# Side-chain chemistry of a minibinder against an Actinosynnema polyketide cyclase

The site on this Actinosynnema polyketide cyclase poses a mixed chemical problem. Its β-strands and adjoining loops expose backbone groups that need hydrogen-bond partners, nonpolar side chains that invite burial, and arginines interspersed with acidic residues, so a charge that complements one neighbor may repel the next. All structures and effects on binding described here are computed, and none is measured.

Target sequence: MNDWPRLTQDEQRELLAVIAVTLLESAPSDWQRIVLEHRQLGGHIEISVGLISEDGALRAWTPPQRVWHRFQDLRAGAREPDRGTWFTARYTLERPDRFDVHYEWTAEPEFREPPTARDYREDREEFPRGPEHTPAWFRDRLREAVGDPGHKACL

Starting 72-residue minibinder: MIYKLRLILNGDSYDLTLERIGDKEYEVTVKNIDDDDDQPLRVRVRQNSPDVAFLLFWIGDEVFEALFILEQ

Computed backbone of the complex, before any changes:
């Protein structure tokens, strides 16, 4: 098995902390809670943001673009041999500086726009998954995108 | 289920009432607190998971998105 530039658990935690610092530097001063959701498949990336102020109101706000670069680094670094990586990360920052993250490795992300066939192929190539770690929706979407008879053509 | 939210946008405050009318489907009522005569802000809800939803709202032709957590 080739050595890949994987991140240790401590290194992943450090990246999550870097995200927290970036958010703290850029958020409106009255923020109370920030929720980020990063959804990715190959080159298809969607990020959603929720910012709740101290008085409970939602505020329209966009974090610095470098935040999603960090999520991409985290996604690539979290990969496991033959298991791929997560599809969705939900990051929560609570005032003053408490963060938490939840990763979804299996459920299909609810993308606003459907990823392309190329996105599926690129994700599979970069983050290979064994059959037991390939969700049915991923396999089905890939077949639809690259042609129905993939099974027959490969054998 | 009915969710009440306040949205701060461009210095204005909006009261939103989100009534769930189906699976991941909501009817939205919007009131601008700072201007009773204002035309309604156009708002739609999109839900990605059981506990997270997004407000989609329009300013002119541009769409904006704010994420919120659904609490039970």
């Amino acid at each position: 098995m080739n050595d890949w530039p994987r991140l240790t658990q401590d290194e992943q935690r450090e990246l999550l902390a870097v995200i927290a610092v970036t958010l703290l530097e850029s958020a409106p001063s009255d923020w109370q809670r920030i929720v980020l959701e990063h959804r990715q498949l190959g080159g298809h990336i969607e990020i959603s943001v929720g910012l709740i102020s101290e008085d409970g109101a939602l505020r329209a706000w966009t974090p610095p673009q470098r935040v999603w670069h960090r999520f991409q680094d985290l996604r690539a670094g979290a990969r496991e041999p033959d298991r791929g990586t997560w599809f969705t990360a939900r990051y929560t920052l609570e005032r003053p500086d408490r963060f938490d993250v939840h990763y979804e490795w299996t459920a299909e992300p609810e993308f606003r726009e459907p990823p392309t066939a190329r996105d599926y192929r690129e994700d599979r190539e970069e983050f290979p998954r064994g059959p037991e770690h390939t969700p049915a929706w991923f396999r089905d979407r890939l077949r639809e995108a690259v042609g129905d008879p993939g099974h027959k053509a490969c054998l | 289920m009915i969710y009440k939210l306040r949205l701060i946008l461009n210095g204005d405050s909006y009261d939103l009432t989100l009534e769930r009318i189906g699976d991941k489907e909501y009817e939205v009522t919007v009131k601008n607190i700072d201007d009773d005569d204002d035309q309604p802000l156009r708002v739609r809800v999109r839900q990605n998971s059981p506990d997270v939803a997004f407000l989609l709202f329009w300013i002119g032709d541009e769409v904006f998105e704010a994420l919120f957590i659904l609490e039970q």

In the starting model, binder strand 1 forms backbone hydrogen bonds with target Leu58 and Ala60, and strand 6 does so with target Val49. Each round mutates the binder and compares the result with the parent, the highest-ranked design up to that point.

## Round 1: Gln47Arg

Gln47Arg ranks lower than the parent. Gln47 lies in a binder loop and only grazes target Glu110. Arginine could in principle pair with that carboxylate, but the variant cannot be placed reliably on the target, so no contact explains the decline.

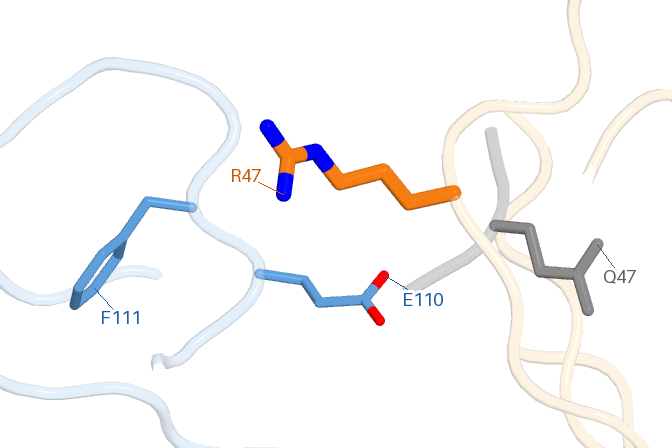
Gln47Arg with target Glu110 and Phe111; close-ups show the old side chain in gray, the new one in orange and target residues in blue. Throughout, dashed lines are the polar contacts of just the one model drawn; only those that persist from model to model count as bonds in the text.

## Round 2: Ser49Ala and Phe54Lys

Ser49Ala with Phe54Lys leaves predicted affinity about the same, and the parent stays. Loop position 49 brushes target Arg90 with either side chain. On strand 5, Phe54 rests against target Ser48, whereas Lys54 brings a positive charge near target Arg39. Binder Ile8 loses its backbone hydrogen bond to target Ala60, while binder Asn48 gains a hydrogen bond to target Glu37. These and other shifts may offset one another.

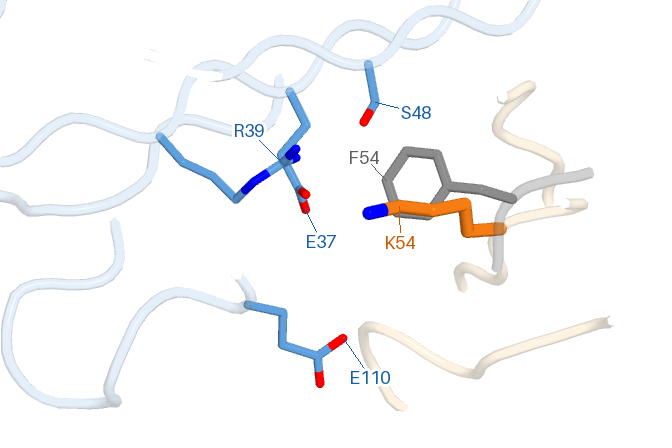
Phe54Lys with target Glu37, Arg39, Ser48 and Glu110.

## Round 3: Leu67Ile

The calculation favors Leu67Ile, which becomes the parent. On strand 6, Leu67 contacts target Val35 and Ser48 and hydrogen-bonds through its backbone to target Val49. Ile67 keeps all this and adds packing against target Glu37 and Val49. Its β-branched side chain suits a strand and appears to fit this surface more closely.

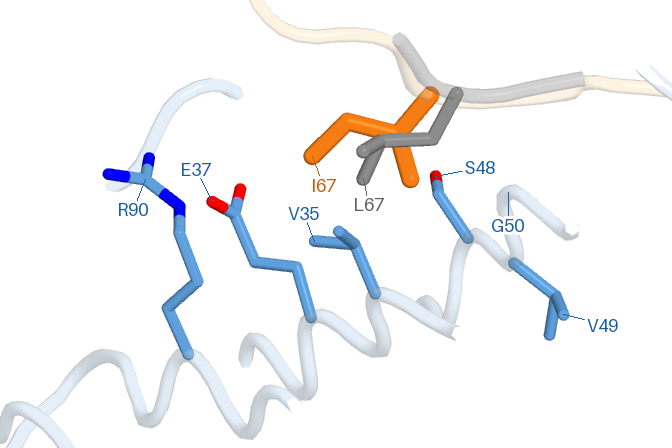
Leu67Ile with target Val35, Glu37, Ser48, Val49, Gly50 and Arg90.

## Round 4: Gln47Arg

On the new parent, Gln47Arg ranks lower. Neither side chain makes a lasting contact with the target from this loop. Binder Tyr-free strand 6 gains some packing, with Phe68 meeting target Ile52 and Ile69 meeting target Val35, so the contacts do not account for the loss.

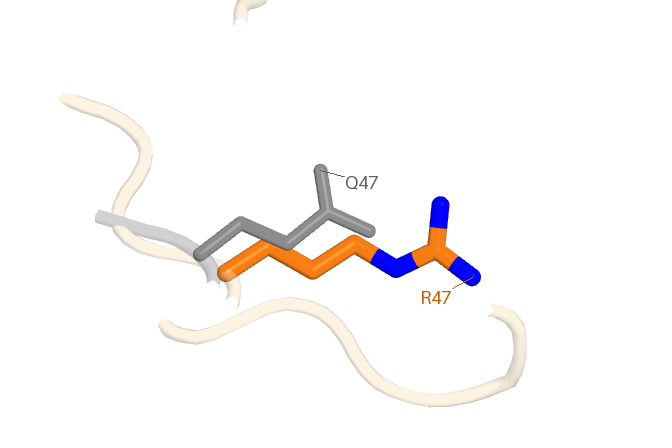
Gln47Arg, with no target residue near enough to be drawn.

## Round 5: Glu65Asn

Predicted affinity decreases sharply with Glu65Asn. Glu65, on strand 6, forms a salt bridge with target Arg39 and a hydrogen bond with target Ser48, although it also lies near the like-charged target Glu46. The variant has no dependable binding position. Asparagine is shorter and neutral, and losing the salt bridge probably outweighs any relief from repulsion.

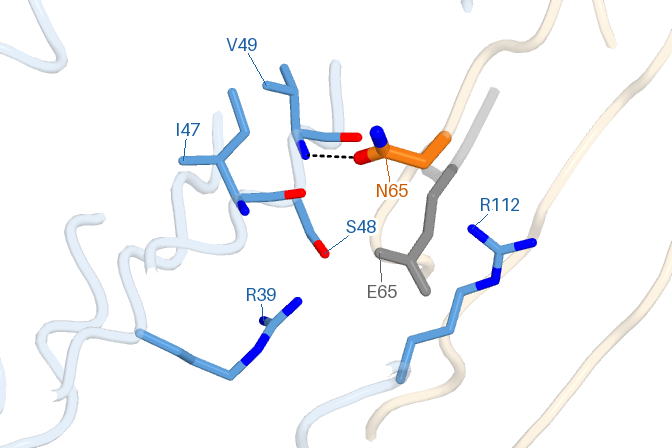
Glu65Asn with target Arg39, Ile47, Ser48, Val49 and Arg112.

## Round 6: Ile8Val and Val28Ala

Ile8Val with Val28Ala is disfavored by the calculation. Ile8, on strand 1, lies against target Ala57 and Arg59 and makes backbone hydrogen bonds with target Leu58 and Ala60. Val28, on strand 3, has no persistent target contact. Both mutations remove nonpolar bulk, but the modelled complex is uncertain and their effects cannot be separated.

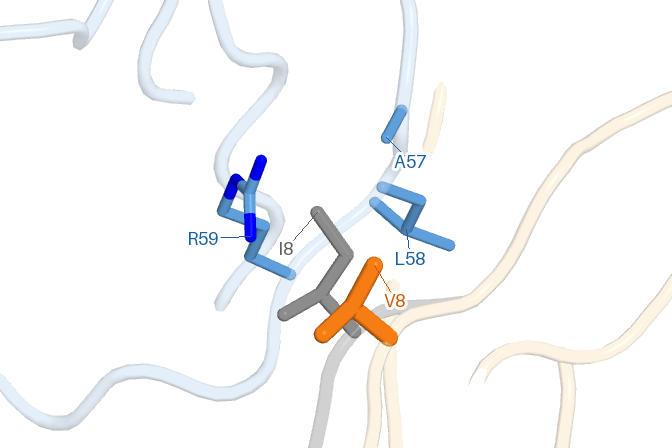
Ile8Val with target Ala57, Leu58 and Arg59.

## Round 7: Leu9Val and Ser49Glu

Leu9Val with Ser49Glu ranks higher, and both mutations are carried forward. On strand 1, the smaller Val9 only skims target Ala60, which Leu9 contacts more fully. In the loop, Ser49 has no regular partner, whereas Glu49 forms a salt bridge with target Arg90 despite the nearby target Glu37. The new ion pair is a plausible source of the gain, though neither mutation is tested alone.

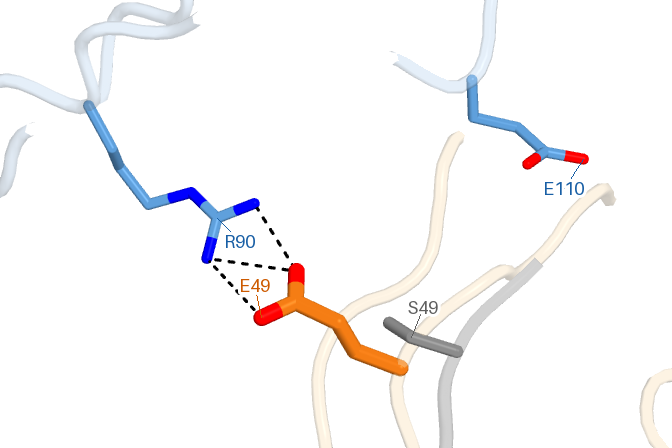
Ser49Glu with target Arg90 and Glu110.

## Round 8: Leu56Ile and Glu65Phe

Leu56Ile with Glu65Phe ranks far lower. In the parent, Leu56 on strand 5 leans against target Arg112, and Glu65 engages target Arg39, Ser48 and Val49. The variant yields no trustworthy complex. Phenylalanine can form neither the salt bridge nor the side-chain hydrogen bond of glutamate, a likely cost, although the altered branching at position 56 may contribute.

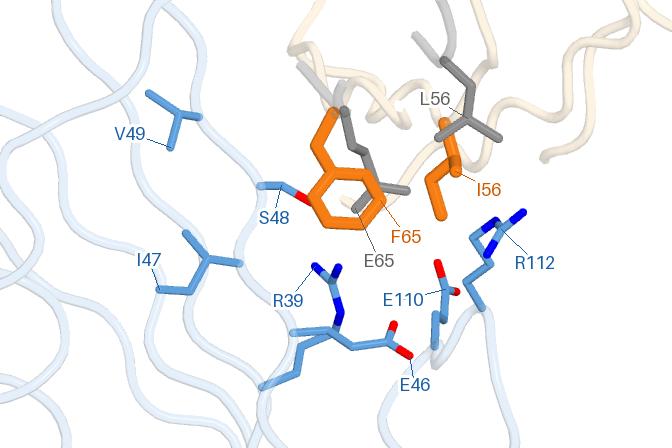
Glu65Phe and Leu56Ile with target Arg39, Glu46, Ile47, Ser48, Val49, Glu110 and Arg112.

## Round 9: Phe64Trp and Ala66Leu

Predicted affinity increases with Phe64Trp and Ala66Leu, and the pair enters the parent. Both lie on strand 6. Phe64 has no stable target contact, but the larger Trp64 reaches target Ala60 and Trp61. Ala66 grazes target Val49 and Leu58, whereas Leu66 settles against Leu58 and Ala60. The added nonpolar burial seems to outweigh losing the binder Arg46 hydrogen bond to the target Glu110 backbone and the binder Glu71 salt bridge to target Arg33.

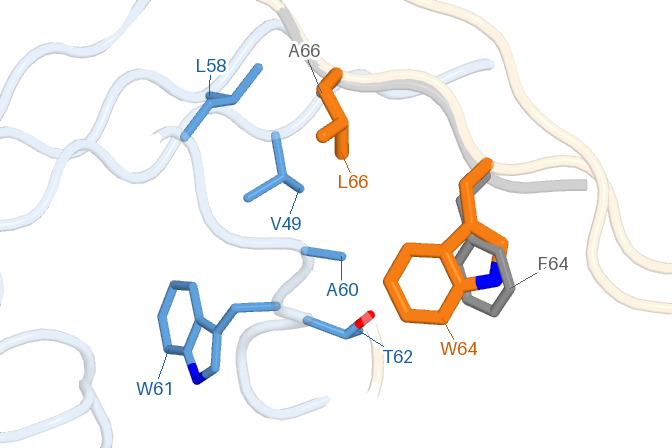
Ala66Leu and Phe64Trp with target Val49, Leu58, Ala60, Trp61 and Thr62.

## Round 10: Gln47Arg and Glu65Asn

The calculation strongly disfavors Gln47Arg with Glu65Asn, and the variant's placement is unreliable. In this parent, Gln47 has no consistent target partner, while Glu65 bridges to both target Arg39 and Arg112. Each mutation has already ranked lower alone, and removing the charge that serves these arginines is probably the heavier cost.

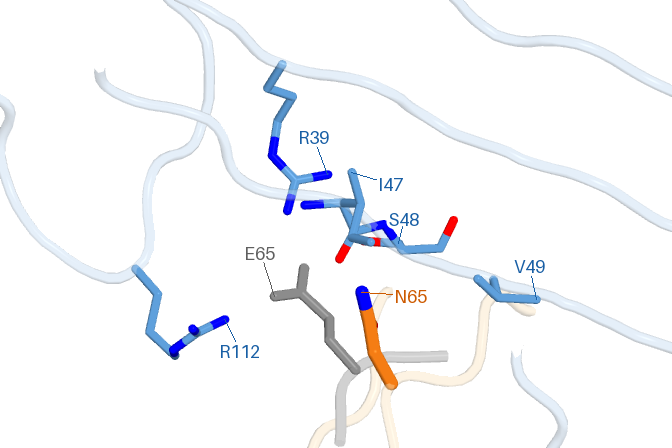
Glu65Asn, laid onto the earlier design's pose, with target Arg39, Ile47, Ser48, Val49 and Arg112.

## Round 11: Val52Glu and Trp64Phe

Val52Glu with Trp64Phe ranks well below the parent. On strand 5, Glu52 replaces valine's packing against target Arg90 with a salt bridge, but binder Glu49 loses its own bridge to that arginine, suggesting that the acids compete. Phe64 gives up tryptophan's contacts with target Ala60 and Trp61 and merely brushes target Thr62. Binder Ile67 also loses its packing against target Val49. Either mutation could drive the decline.

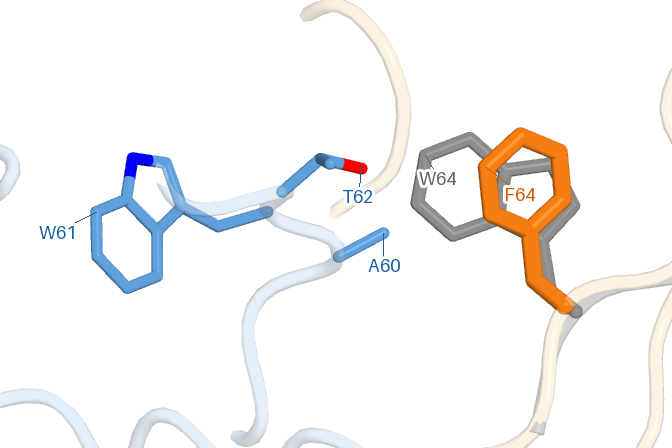
Trp64Phe with target Ala60, Trp61 and Thr62.

## Round 12: Phe57Met and Glu65Tyr

Phe57Met with Glu65Tyr causes a large decrease in predicted affinity. Phe57, on strand 5, has only marginal contact with target Ala60. Tyr65 offers a hydroxyl but lacks the charge that pairs Glu65 with target Arg39 and Arg112. No credible binding position emerges, so attributing the loss to position 65 is an inference from earlier rounds.

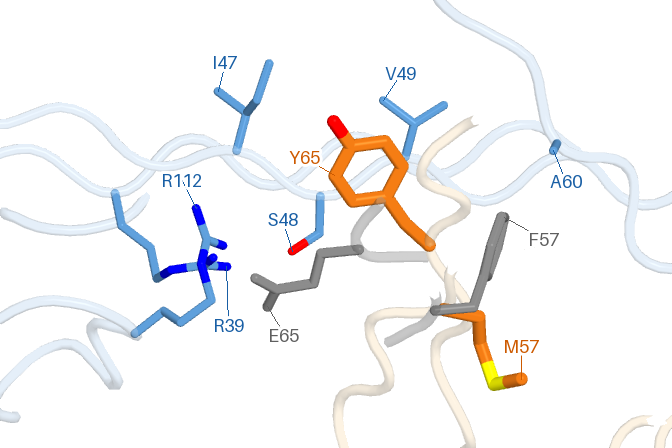
Glu65Tyr and Phe57Met, laid onto the earlier design's pose, with target Arg39, Ile47, Ser48, Val49, Ala60 and Arg112.

## Round 13: Ile8Val and Phe68Tyr

Ile8Val with Phe68Tyr is favored, and the variant becomes the parent. Val8 loses contact with target Ala57 but keeps the packing against target Arg59 and the backbone pairing. On strand 6, Tyr68 retains phenylalanine's contact with target Leu58 and extends to target Ile52. Binder Leu55 now meets target Leu58, and the polar contacts lost in round 9 return. Valine is thus tolerated at position 8 in this setting, but the gain belongs to the pair.

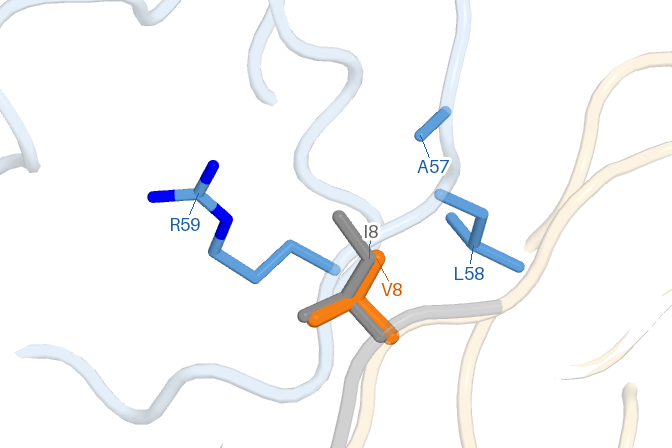
Ile8Val with target Ala57, Leu58 and Arg59.

## Round 14: Glu65Asn

Glu65Asn ranks far below this parent and cannot be positioned with confidence. Glu65 here pairs with target Arg39 and Arg112 and hydrogen-bonds to target Ser48. The packing added since round 5 apparently cannot compensate for removing this carboxylate.

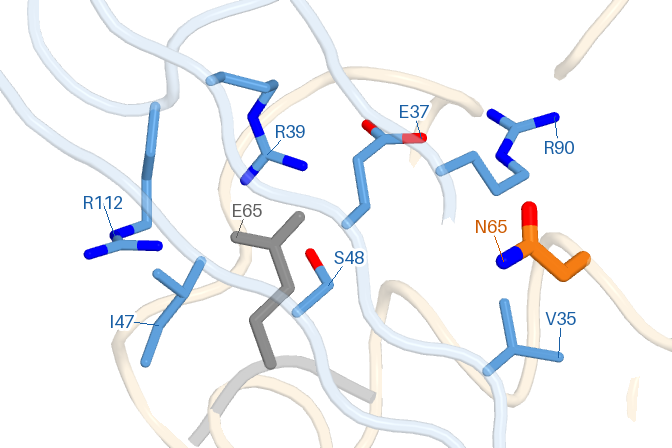
Glu65Asn, laid onto the earlier design's pose, with target Val35, Glu37, Arg39, Ile47, Ser48, Arg90 and Arg112.

## Round 15: Leu5Phe and Gln47Arg

Leu5Phe with Gln47Arg is strongly disfavored. On strand 1, Phe5 contacts target Leu58 just as Leu5 does. Arg47 turns glutamine's slight contact with target Glu110 into a salt bridge, but it also approaches target Arg90. Binder Val52 loses contact with that arginine, and binder Leu55 with target Leu58. Repulsion may offset the new ion pair here, although it does not explain round 4, and Phe5 may share the cost.

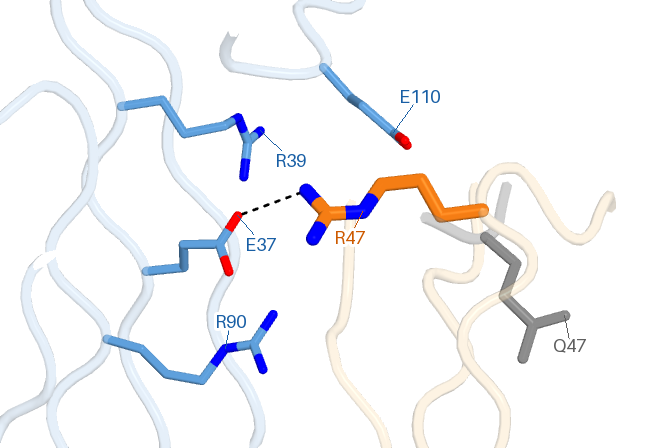
Gln47Arg with target Glu37, Arg39, Arg90 and Glu110.

## Round 16: Arg46Asp and Phe54Arg

Predicted affinity decreases steeply with Arg46Asp and Phe54Arg. On strand 4, Asp46 avoids arginine's repulsion with target Arg39 but forfeits its hydrogen bond to the target Glu110 backbone. Phe54 covers target Glu37 and Ser48, whereas Arg54 forms a salt bridge with Glu37 and contacts Glu110 while crowding target Arg39 and Arg90. That crowding may be costly, but Lys54 is tolerated in round 2, so positive charge alone is an incomplete explanation.

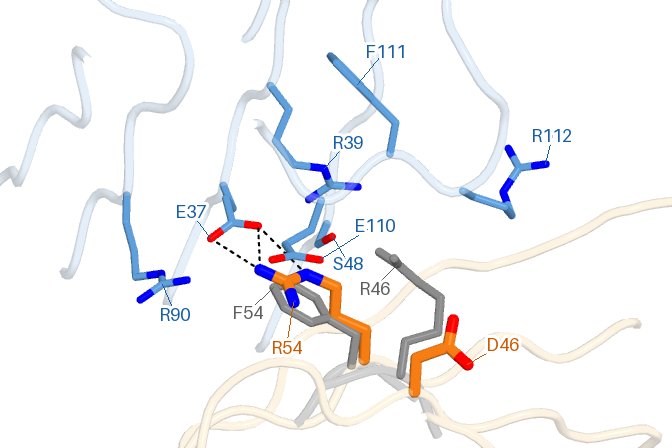
Phe54Arg and Arg46Asp with target Glu37, Arg39, Ser48, Arg90, Glu110, Phe111 and Arg112.

## Round 17: Ile69Leu

Ile69Leu ranks much lower, and the model finds no convincing placement for it. Ile69, on strand 6, only lightly touches target Arg33 and Val35, which does little to explain so large an effect. Its β-branching may help maintain the strand's shape.

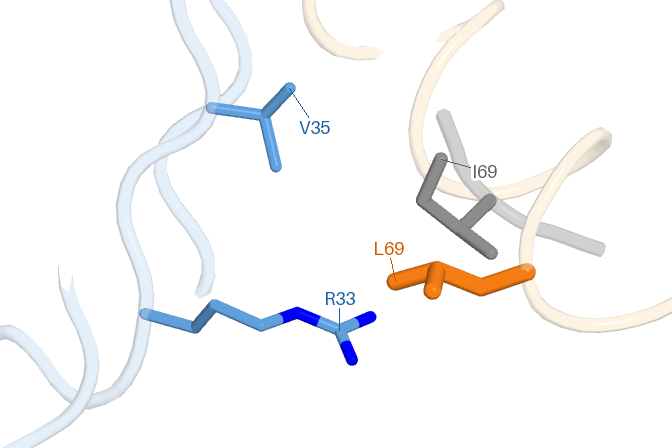
Ile69Leu, laid onto the earlier design's pose, with target Arg33 and Val35.

## Round 18: Leu5Phe and Val28Ala

The calculation heavily disfavors Leu5Phe with Val28Ala. Position 5 keeps its contact with target Leu58, and position 28 remains away from the target. Binder Arg46 gains packing against target Glu110, while binder Leu55 loses target Leu58, as in round 15. The bulkier Phe5 may displace Leu55, and Ala28 may loosen the binder's fold, but neither effect is isolated.

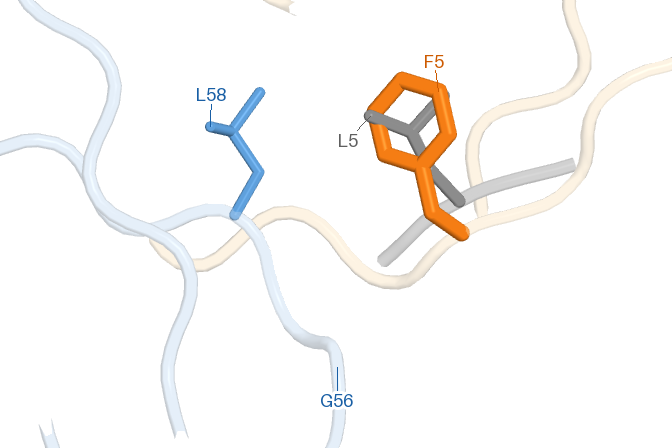
Leu5Phe with target Gly56 and Leu58.

## Round 19: Val28Ala and Glu65Asn

Val28Ala with Glu65Asn ranks far lower. Position 28 has no lasting target contact before or after. Asn65 preserves the hydrogen bonds to target Ser48 and the Val49 backbone but loses the salt bridges to target Arg39 and Arg112. Binder Arg46, Leu55 and Ile67 also shed contacts. Together with the single Glu65Asn variants, this suggests that hydrogen bonding cannot substitute for the charge.

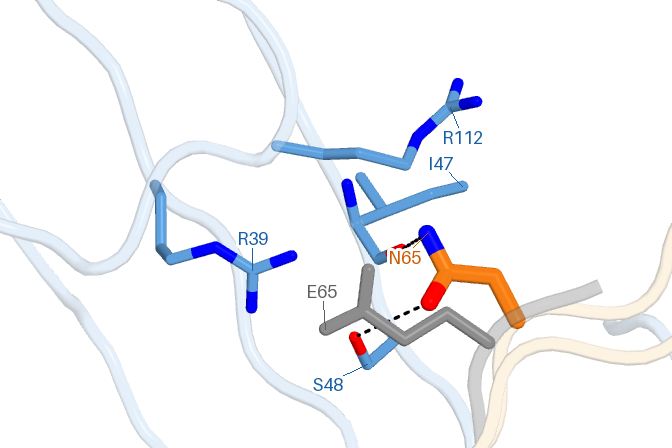
Glu65Asn with target Arg39, Ile47, Ser48 and Arg112.

## The resulting design and what the predictions favor

The best design is the parent from round 13, carrying Ile8Val, Leu9Val, Ser49Glu, Phe64Trp, Ala66Leu, Leu67Ile and Phe68Tyr. It ranks far above the starting design, and its interface is predicted with confidence.

Final sequence: MIYKLRLVVNGDSYDLTLERIGDKEYEVTVKNIDDDDDQPLRVRVRQNEPDVAFLLFWIGDEVWELIYILEQ

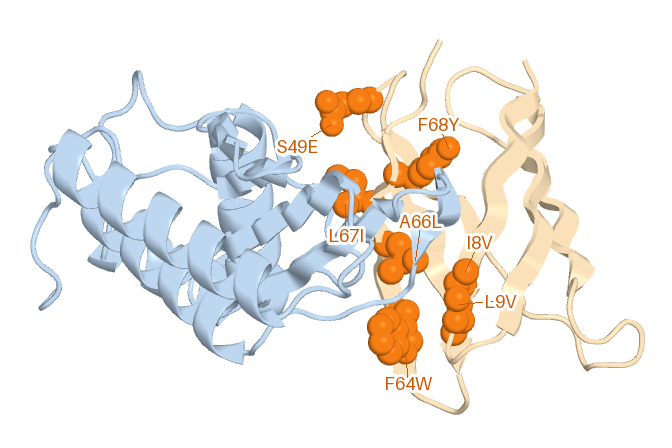
The whole final complex, with the target in pale blue, the binder in pale orange and side chains that differ from the start as orange spheres.

The predictions favor a binder whose strands pair with the target backbone, through positions 6 and 8 at target Leu58 and Ala60 and through positions 65 and 67 at target Val49. Strand 6 carries much of the side-chain interface. It calls for β-branched isoleucine at 67 and 69 and for large hydrophobic or aromatic residues at 64, 66 and 68 to cover target Ile52, Leu58, Ala60 and Trp61, although those larger residues are introduced only in pairs of mutations.

The clearest computed requirement is glutamate at binder position 65, between target Arg39 and Arg112. At the margins, binder Glu49 pairs with target Arg90, Glu71 with target Arg33, and Arg6 with target Asp55. The predictions argue against a neutral residue at 65, arginine at 47 and leucine at 69. On the weaker evidence of combined mutations, they also discourage a second acid competing for target Arg90, arginine at 54, phenylalanine at 5 and alanine at 28.